# Exploring a nanobody interface, variant by variant

The target is a bacterial ryanodine receptor Ryr domain-containing protein.

Target sequence: MDKEILEKLAERVHIRWMEKRLGEGWTFGPQRSDDEKEHPCLVPYEELTEIEKEYDRATARETLEVLDELGYDLVKRIDDKNR

Starting nanobody, numbered sequentially along the chain: QVQLVESGGGLVQAGDSLRLSCAASGRTSDIYAMAWFRQAPGKEREFVAAISLILGLTYYADSVRGRFTISKDNAKNTVNLRMNSLKSEDTAIYYCAADTDKYAGPTENRRLYQYWGQGTQVTVSS

The two are predicted to dock like this:
Amino acid sequence: MDKEILEKLAERVHIRWMEKRLGEGWTFGPQRSDDEKEHPCLVPYEELTEIEKEYDRATARETLEVLDELGYDLVKRIDDKNR
Amino acid sequence: QVQLVESGGGLVQAGDSLRLSCAASGRTSDIYAMAWFRQAPGKEREFVAAISLILGLTYYADSVRGRFTISKDNAKNTVNLRMNSLKSEDTAIYYCAADTDKYAGPTENRRLYQYWGQGTQVTVSS
Repeated sequence: MDKEILEKLAERVHIRWMEKRLGEGWTFGPQRSDDEKEHPCLVPYEELTEIEKEYDRATARETLEVLDELGYDLVKRIDDKNR
Repeated sequence: QVQLVESGGGLVQAGDSLRLSCAASGRTSDIYAMAWFRQAPGKEREFVAAISLILGLTYYADSVRGRFTISKDNAKNTVNLRMNSLKSEDTAIYYCAADTDKYAGPTENRRLYQYWGQGTQVTVSS
């Protein structure tokens, strides 16, 4: 599996989660507080710890595994514009 | 919207093994961590073990480390507690709990679990 693909997908999983939380009124806080709707992971993906990133990578990896189980391959498009 | 049902409790002798199960139903895709707590008569509910359902990371109370094993059943949203070398002090009602935070790691903090089962009794006689 291409690690660059997995990281980009994981970042999108995180961004989607952040958008939902922010839309529900959550904000950043250094400690999780459900009462105050504060969450320490409301930061850019790059600022997550490696363990936190592994949650997003796991979601992305499972999605790719389902595609493989269904018989689909990932094929990178060839870009002839940059000869 | 999540319901948790514990099973597998009972009366056993000291030194025996027992396996508890916790089945989750409802919006189970929202569950990211599960834990076991227990409450003996006259005591506060105390942490036993927790597991991250996504990463499989586990955490144990010192009193059960090496004797108890928490594990998840693959896609069934079921968590098991295998209890070996049971002692009389393990006698308690065992509760299953669930945390719906996406970045939930295994934690002993009971305030971070939003859903709780009704409990299953484990009694260990000498």

All structures and binding effects here are computed, and none has been tested experimentally.

## 1. L57V and Y103A

The binder's Leu57, in CDR2, only grazes target Ile51. Its Tyr103, in CDR3, hydrogen-bonds to target His14 and Asp56 and nestles among Trp17, His39, Cys41, Leu48, Glu52 and Tyr55.

With L57V and Y103A, predicted affinity is much lower than for the parent, the best design so far. No reliable binding arrangement emerges. Alanine has neither ring nor hydroxyl, so it probably leaves the pocket empty, though L57V may also contribute.

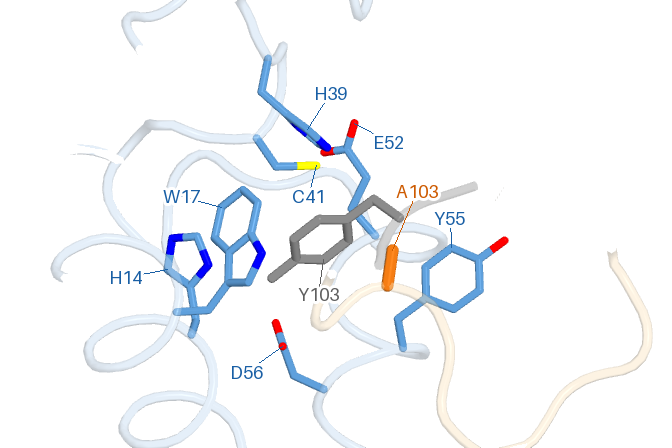
Y103A near target His14, Trp17 and Asp56, with the old side chain gray, the new one orange and target residues blue. Only one of the repeated predictions is pictured each time, with dashes for its possible hydrogen bonds; only those that persist from model to model count as bonds in the text.

## 2. L55Y, Y103T and A104Y

The binder's Leu55, in CDR2, rests against target Glu54 and Tyr55. Its Tyr103 fills the pocket, and neighboring Ala104 makes a backbone hydrogen bond to target Tyr55.

Modified this way, the binder's predicted affinity falls sharply, and its position becomes uncertain. Threonine keeps a hydroxyl but is probably too short to reach tyrosine's partners, while the added rings may crowd the interface.

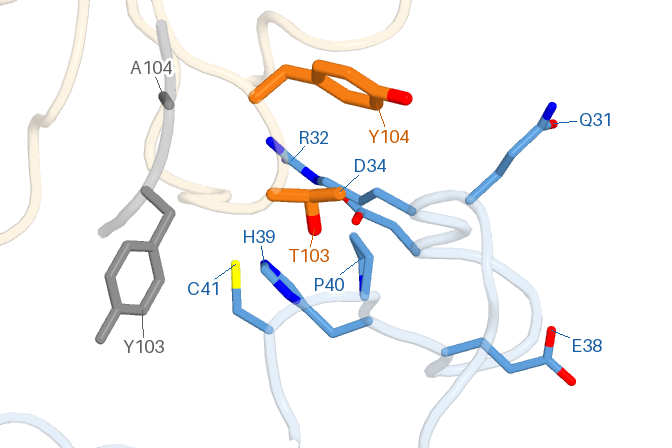
Y103T and A104Y on the parent's pose, near target Arg32, His39 and Cys41.

## 3. L55A, Y103R and A104L

The same binder positions change: Leu55 and Ala104, which both meet target Tyr55, and Tyr103 in the pocket.

In this model, the changes appear to leave the binder far worse at binding, with no convincing complex. Flexible, charged arginine may be a poor substitute for an aromatic ring, and alanine offers less packing surface than leucine.

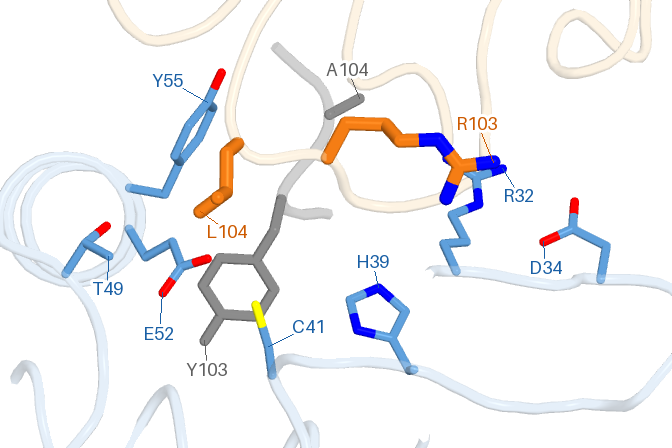
Y103R and A104L on the parent's pose, near target His39, Glu52 and Tyr55.

## 4. I54L and K102Y

The binder's Ile54, in CDR2, leans on target Tyr55. Its Lys102, in CDR3, lies along target Trp17 and forms a salt bridge with Asp56.

Adding I54L and K102Y should make binding much tighter, and this variant becomes the parent. Leu54 keeps the contact with target Tyr55. Tyr102 packs against target Trp17, Tyr55 and Asp56, and hydrogen-bonds to Asp56, Thr59 and the Tyr55 backbone. A ring with a polar tip seems to suit this helical surface better than a positive charge, although I54L could share the credit.

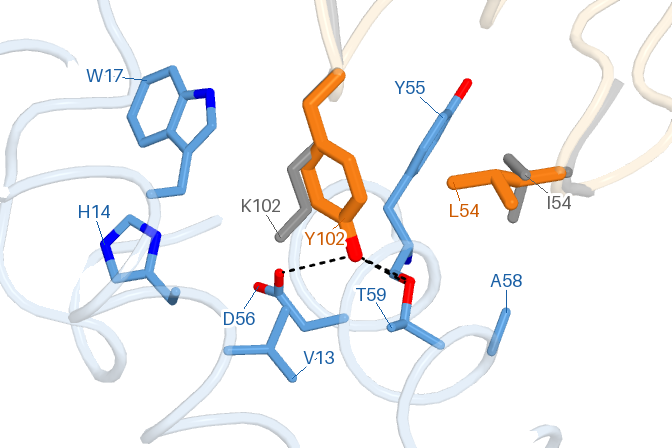
K102Y and I54L near target Trp17, Tyr55, Asp56 and Thr59.

## 5. S52N, Y102K and G105E

In the parent, binder Ser52 (CDR2) and Gly105 (CDR3) just brush target Tyr55, while Tyr102 spans target Trp17, Tyr55, Asp56 and Thr59.

This variant is predicted to underperform the parent by a wide margin. Asn52 packs against and hydrogen-bonds to target Tyr55, but Glu105 finds no lasting partner. Lys102 keeps target Trp17 and Thr59 while losing Tyr55 and Asp56, which suggests that the tyrosine matters.

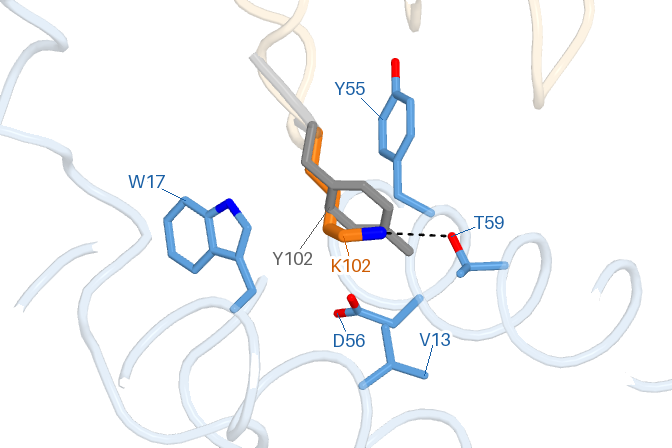
Y102K near target Trp17, Tyr55, Asp56 and Thr59.

## 6. L54F, Y102E and Y103W

The binder's Leu54 touches target Tyr55, and its Tyr102 and Tyr103 both engage target Trp17, Tyr55 and Asp56.

The variant is expected to be a much worse binder than the parent, and it has no dependable pose. Glutamate may be repelled by target Asp56. Tryptophan is aromatic, but it is bulkier than tyrosine and lacks the hydroxyl.

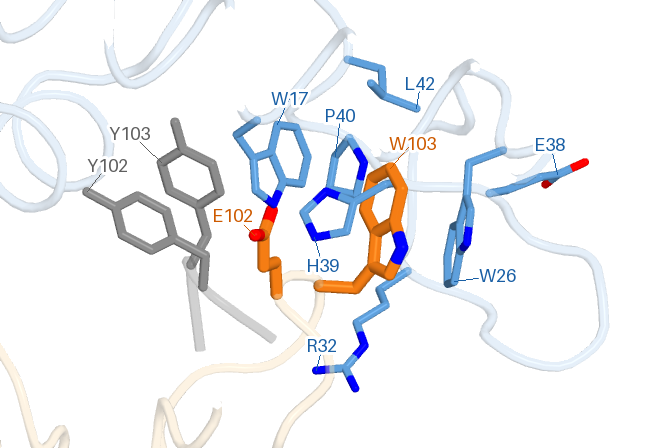
Y103W and Y102E on the parent's pose, near target Trp17, Arg32 and His39.

## 7. S52N and Q114N

The binder's Ser52 skims target Tyr55. Its Gln114, in CDR3, hydrogen-bonds to Asp34 in a target loop.

For S52N with Q114N, computed affinity is far below the parent's. The binder shifts, with Asn52 against target Tyr55 and Asn114 against target Arg32, and the bond to Asp34 is gone. Asparagine carries glutamine's amide on a side chain one carbon shorter, so reach may be the problem.

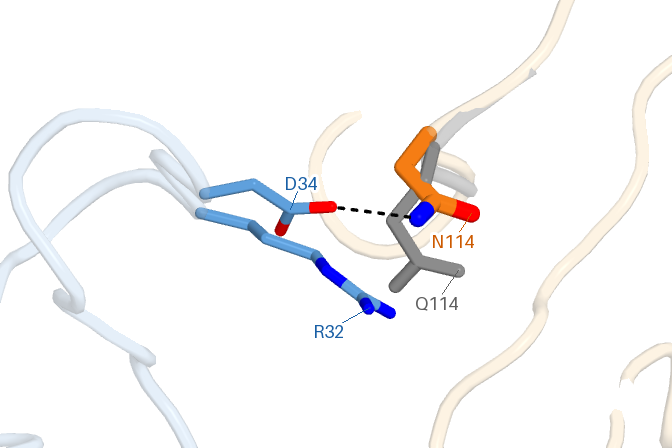
Q114N near target Arg32 and Asp34, with the parent laid onto the variant's pose.

## 8. M34V and Q114N

The binder's Met34, in CDR1, has no persistent target contact, while its Gln114 bonds to target Asp34.

With these changes, predicted affinity drops steeply, and the binder cannot be placed with confidence. Sharing Q114N with the previous variant casts suspicion on the shorter amide, without isolating it.

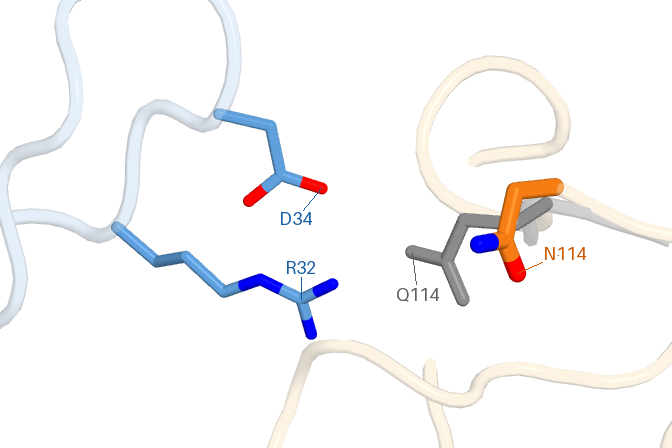
Q114N on the parent's pose, near target Arg32 and Asp34.

## 9. D101Y, Y103M and A104F

The binder's Asp101, in CDR3, forms salt bridges with target Arg21 and Arg32 and a hydrogen bond with His39. Its Tyr103 occupies the pocket, and Ala104 bonds to target Tyr55.

The model suggests that these changes leave the binder much less able to bind, with no clear pose. Tyrosine cannot balance the arginines' charge, and methionine probably cannot reproduce the pocket's hydrogen bonds.

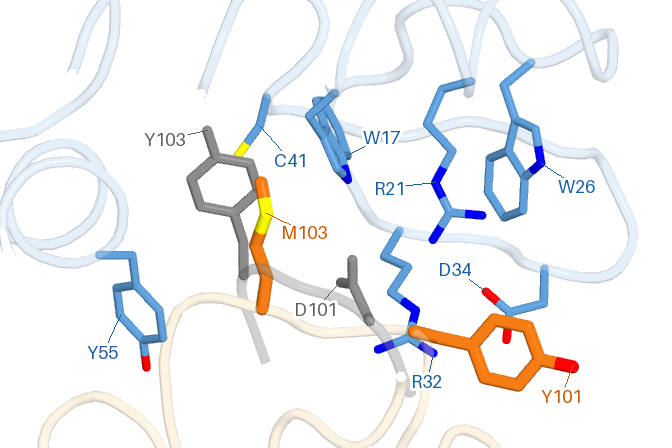
D101Y and Y103M on the parent's pose, near target Trp17, Arg21 and Arg32.

## 10. Y102D, Y103R and L112F

The binder's paired tyrosines both contact target Trp17 and Asp56. Further along CDR3, Leu112 packs against target Arg32 and makes a backbone hydrogen bond with it.

These changes should make binding far weaker, and the complex is poorly defined. Replacing both rings with charged groups probably strips away the central packing, masking whatever L112F does.

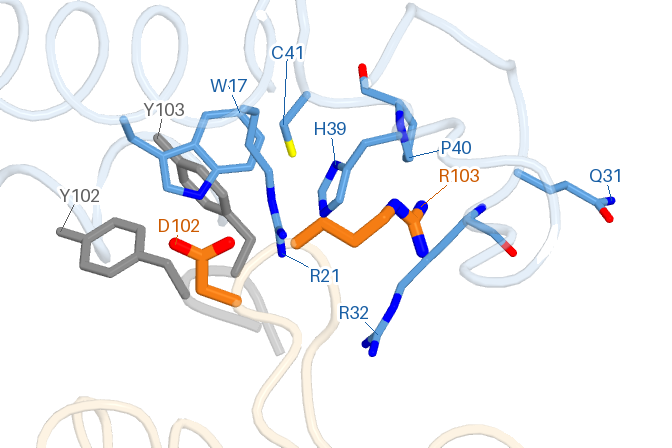
Y103R and Y102D on the parent's pose, near target Trp17, Arg21 and His39.

## 11. E108P and Q114N

The binder's Glu108, in CDR3, makes no consistent target contact, and its Gln114 reaches target Asp34.

The variant's modeled binding falls well short of the parent's, with no trustworthy pose. The shorter amide is again a suspect, but proline could also bend CDR3 out of shape without touching the target.

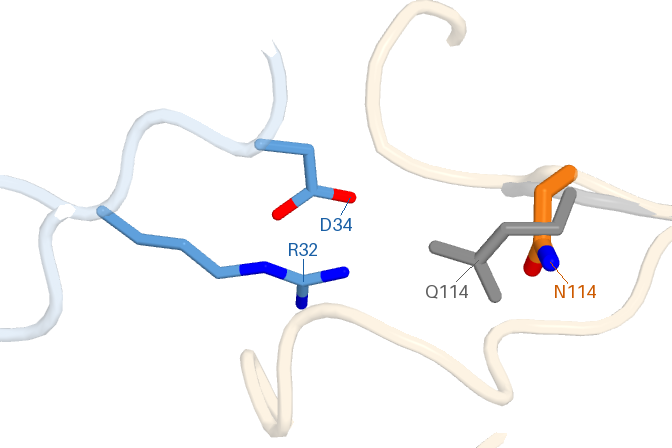
Q114N on the parent's pose, beside target Arg32 and Asp34.

## 12. S52K, L55N and Y102V

The binder's Ser52, Leu55 and Tyr102 all meet target Tyr55, the serine only lightly. Tyr102 also reaches target Trp17, Asp56 and Thr59.

This variant is predicted to be a far poorer binder than the parent, and no firm arrangement appears. Valine lacks tyrosine's reach and hydroxyl, while the charged and polar newcomers in CDR2 may pack poorly against the target's ring.

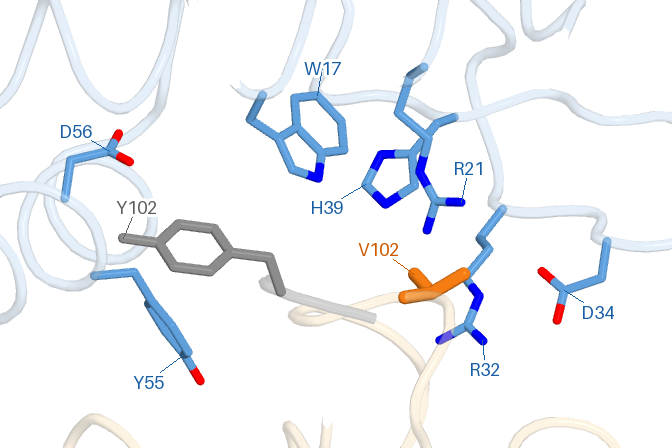
Y102V on the parent's pose, near target Trp17, Tyr55 and Asp56.

## 13. L57Y and L112Y

The binder's Leu57 sits at the fringe of target Ile51, while its Leu112 holds target Arg32 through packing and a backbone hydrogen bond.

With both leucines changed to tyrosine, predicted affinity is lower than the parent's. Tyr57 makes no stable contact, and Tyr112 packs against target Arg32 without the hydrogen bond. These differences do not establish which change is responsible.

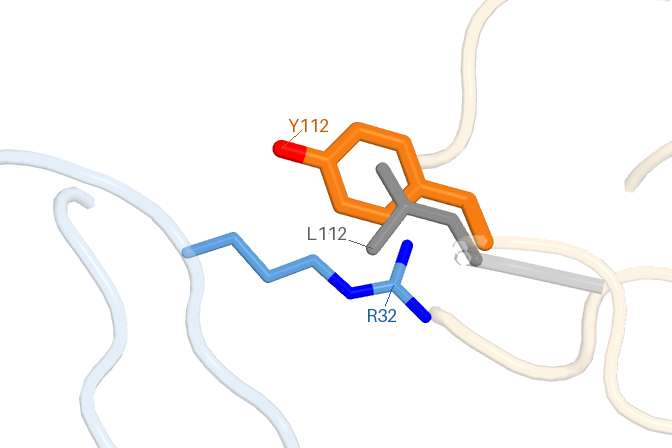
L112Y beside target Arg32.

## 14. Y32K, G105P and Q114N

The binder's Tyr32, in CDR1, has no regular target partner. Its Gly105 grazes target Tyr55, and Gln114 bonds to target Asp34.

After these changes, expected affinity falls a long way, and the pose is unresolved. Besides the shortened amide, swapping flexible glycine for rigid proline may distort the loop just beyond the paired tyrosines.

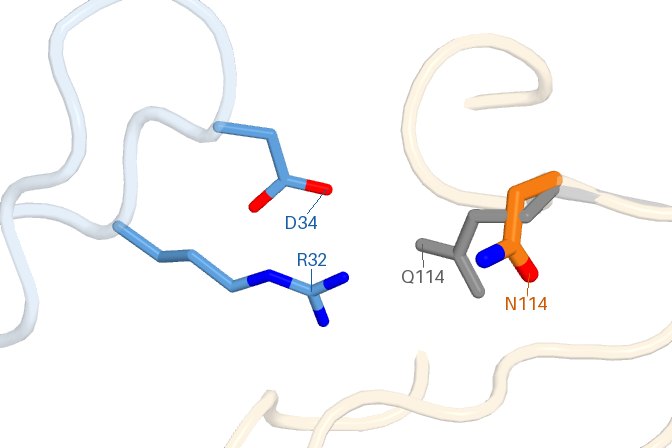
Q114N on the parent's pose, with target Arg32 and Asp34.

## 15. L55P, L57I and Y102I

The binder's Leu55 covers target Glu54 and Tyr55, Leu57 brushes target Ile51, and Tyr102 bridges target Trp17, Tyr55, Asp56 and Thr59.

In the model, this combination leaves the binder much worse at binding, without a credible complex. Isoleucine is hydrophobic but cannot supply tyrosine's side-chain hydrogen bonds, and proline may reshape CDR2.

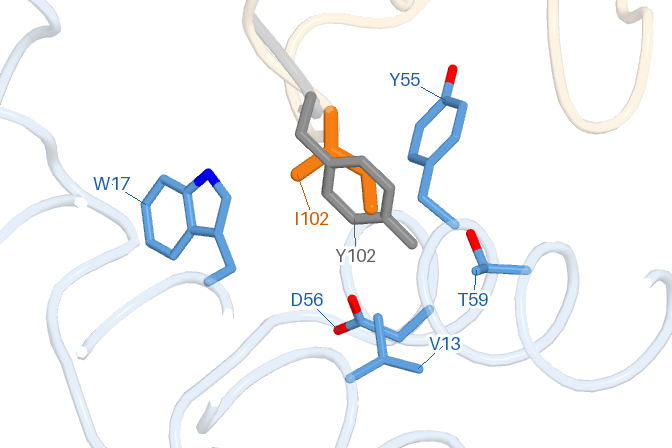
Y102I near target Trp17, Tyr55, Asp56 and Thr59.

## 16. L54I, D99Q and Y103H

The binder's Leu54 touches target Tyr55. In CDR3, its Asp99 forms a salt bridge with target Arg32, and Tyr103 bonds to target His14 and Asp56.

Adding these changes should weaken binding greatly, and the placement is uncertain. Neutral glutamine cannot keep the salt bridge, while histidine's smaller ring may not span the pocket.

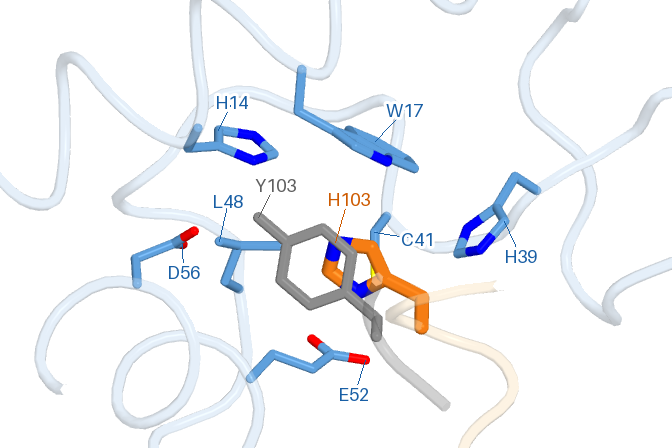
Y103H on the parent's pose, near target His14, Trp17 and Asp56.

## 17. D101T, Y103A and R111F

The binder's Asp101 pairs with target Arg21 and Arg32, and its Tyr103 sits in the pocket. Arg111, also in CDR3, has no lasting target contact.

The variant is computed to trail the parent badly, with no reliable pose. Giving up both the acidic charge and the pocket's ring is the likely explanation.

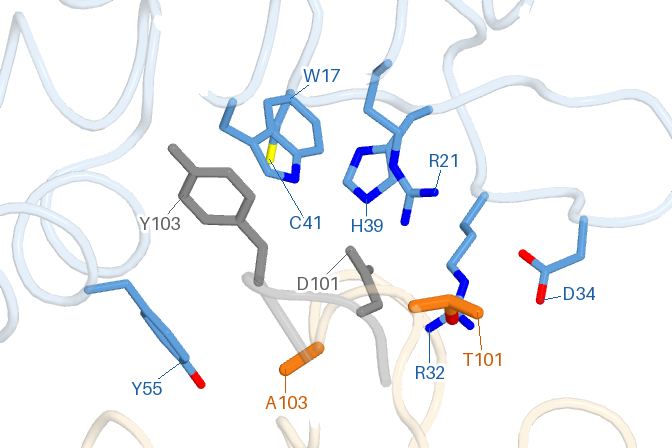
Y103A and D101T on the parent's pose, near target Trp17, Arg21 and Arg32.

## 18. M34V, G105E and L112F

The binder's Met34 has no steady target partner, Gly105 lightly touches target Tyr55, and Leu112 packs against and bonds to target Arg32.

This variant is predicted to be a better binder than the parent and replaces it. Val34 still has no steady contact, Glu105 skims target Ile51 and Tyr55, and Phe112 packs against target Arg32 without the backbone hydrogen bond.

A ring can lie favorably against arginine, but Tyr112 made the same contact in a variant predicted to bind more weakly, so the contacts do not explain the gain. Each of these changes appeared earlier in a poorly performing combination, a reminder that a change can be masked by its companions.

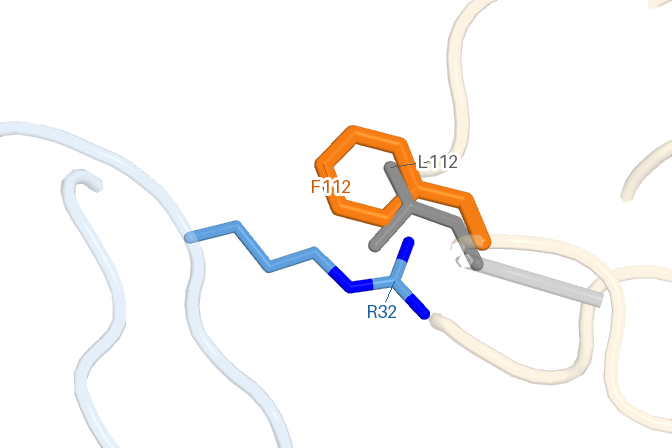
L112F beside target Arg32.

## The resulting design

Variant 18 is the best overall, carrying M34V, I54L, K102Y, G105E and L112F. It has a confidently modeled interface and is predicted to bind far better than the starting nanobody.

Final sequence: QVQLVESGGGLVQAGDSLRLSCAASGRTSDIYAVAWFRQAPGKEREFVAAISLLLGLTYYADSVRGRFTISKDNAKNTVNLRMNSLKSEDTAIYYCAADTDYYAEPTENRRFYQYWGQGTQVTVSS

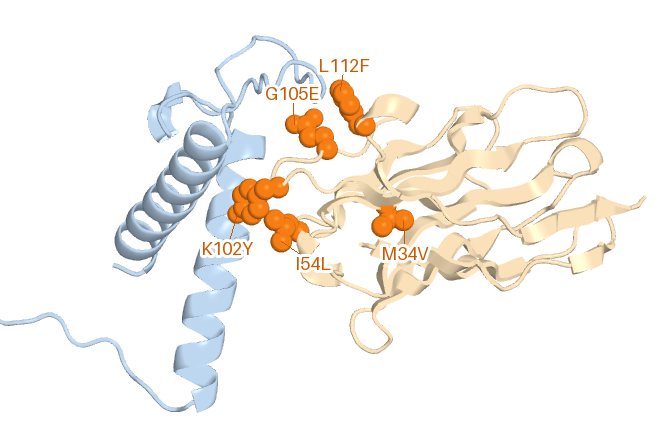
The final complex, with the target pale blue, the binder pale orange and side chains that differ from the start as orange spheres.

## What this target wants

The predictions favor tyrosines at binder positions 102 and 103. In the final design, Tyr102 packs against target Trp17 and Tyr55 and hydrogen-bonds to Thr59 and the Tyr55 backbone. Tyr103 fills the neighboring pocket and bonds to target His14 and Asp56. Every variant replacing either tyrosine has much weaker predicted binding, though always with other changes alongside.

Around this core, the models favor acidic binder residues at 99 and 101, with Asp99 facing target Arg32 and Asp101 facing both Arg21 and Arg32. They also favor glutamine at binder position 114, long enough to reach target Asp34. Target Tyr55 appears well served by the binder's hydrophobic Leu54 and Leu55 and its small Ser52 and Ala104. Phenylalanine at binder position 112 is compatible with target Arg32, although its own contribution is unknown.

The predictions argue against swapping out either tyrosine, neutralizing those aspartates or shortening Gln114. Bulky residues at binder position 104 and prolines at 55, 105 or 108 also look risky, with the caveat that they appear only beside other suspect changes.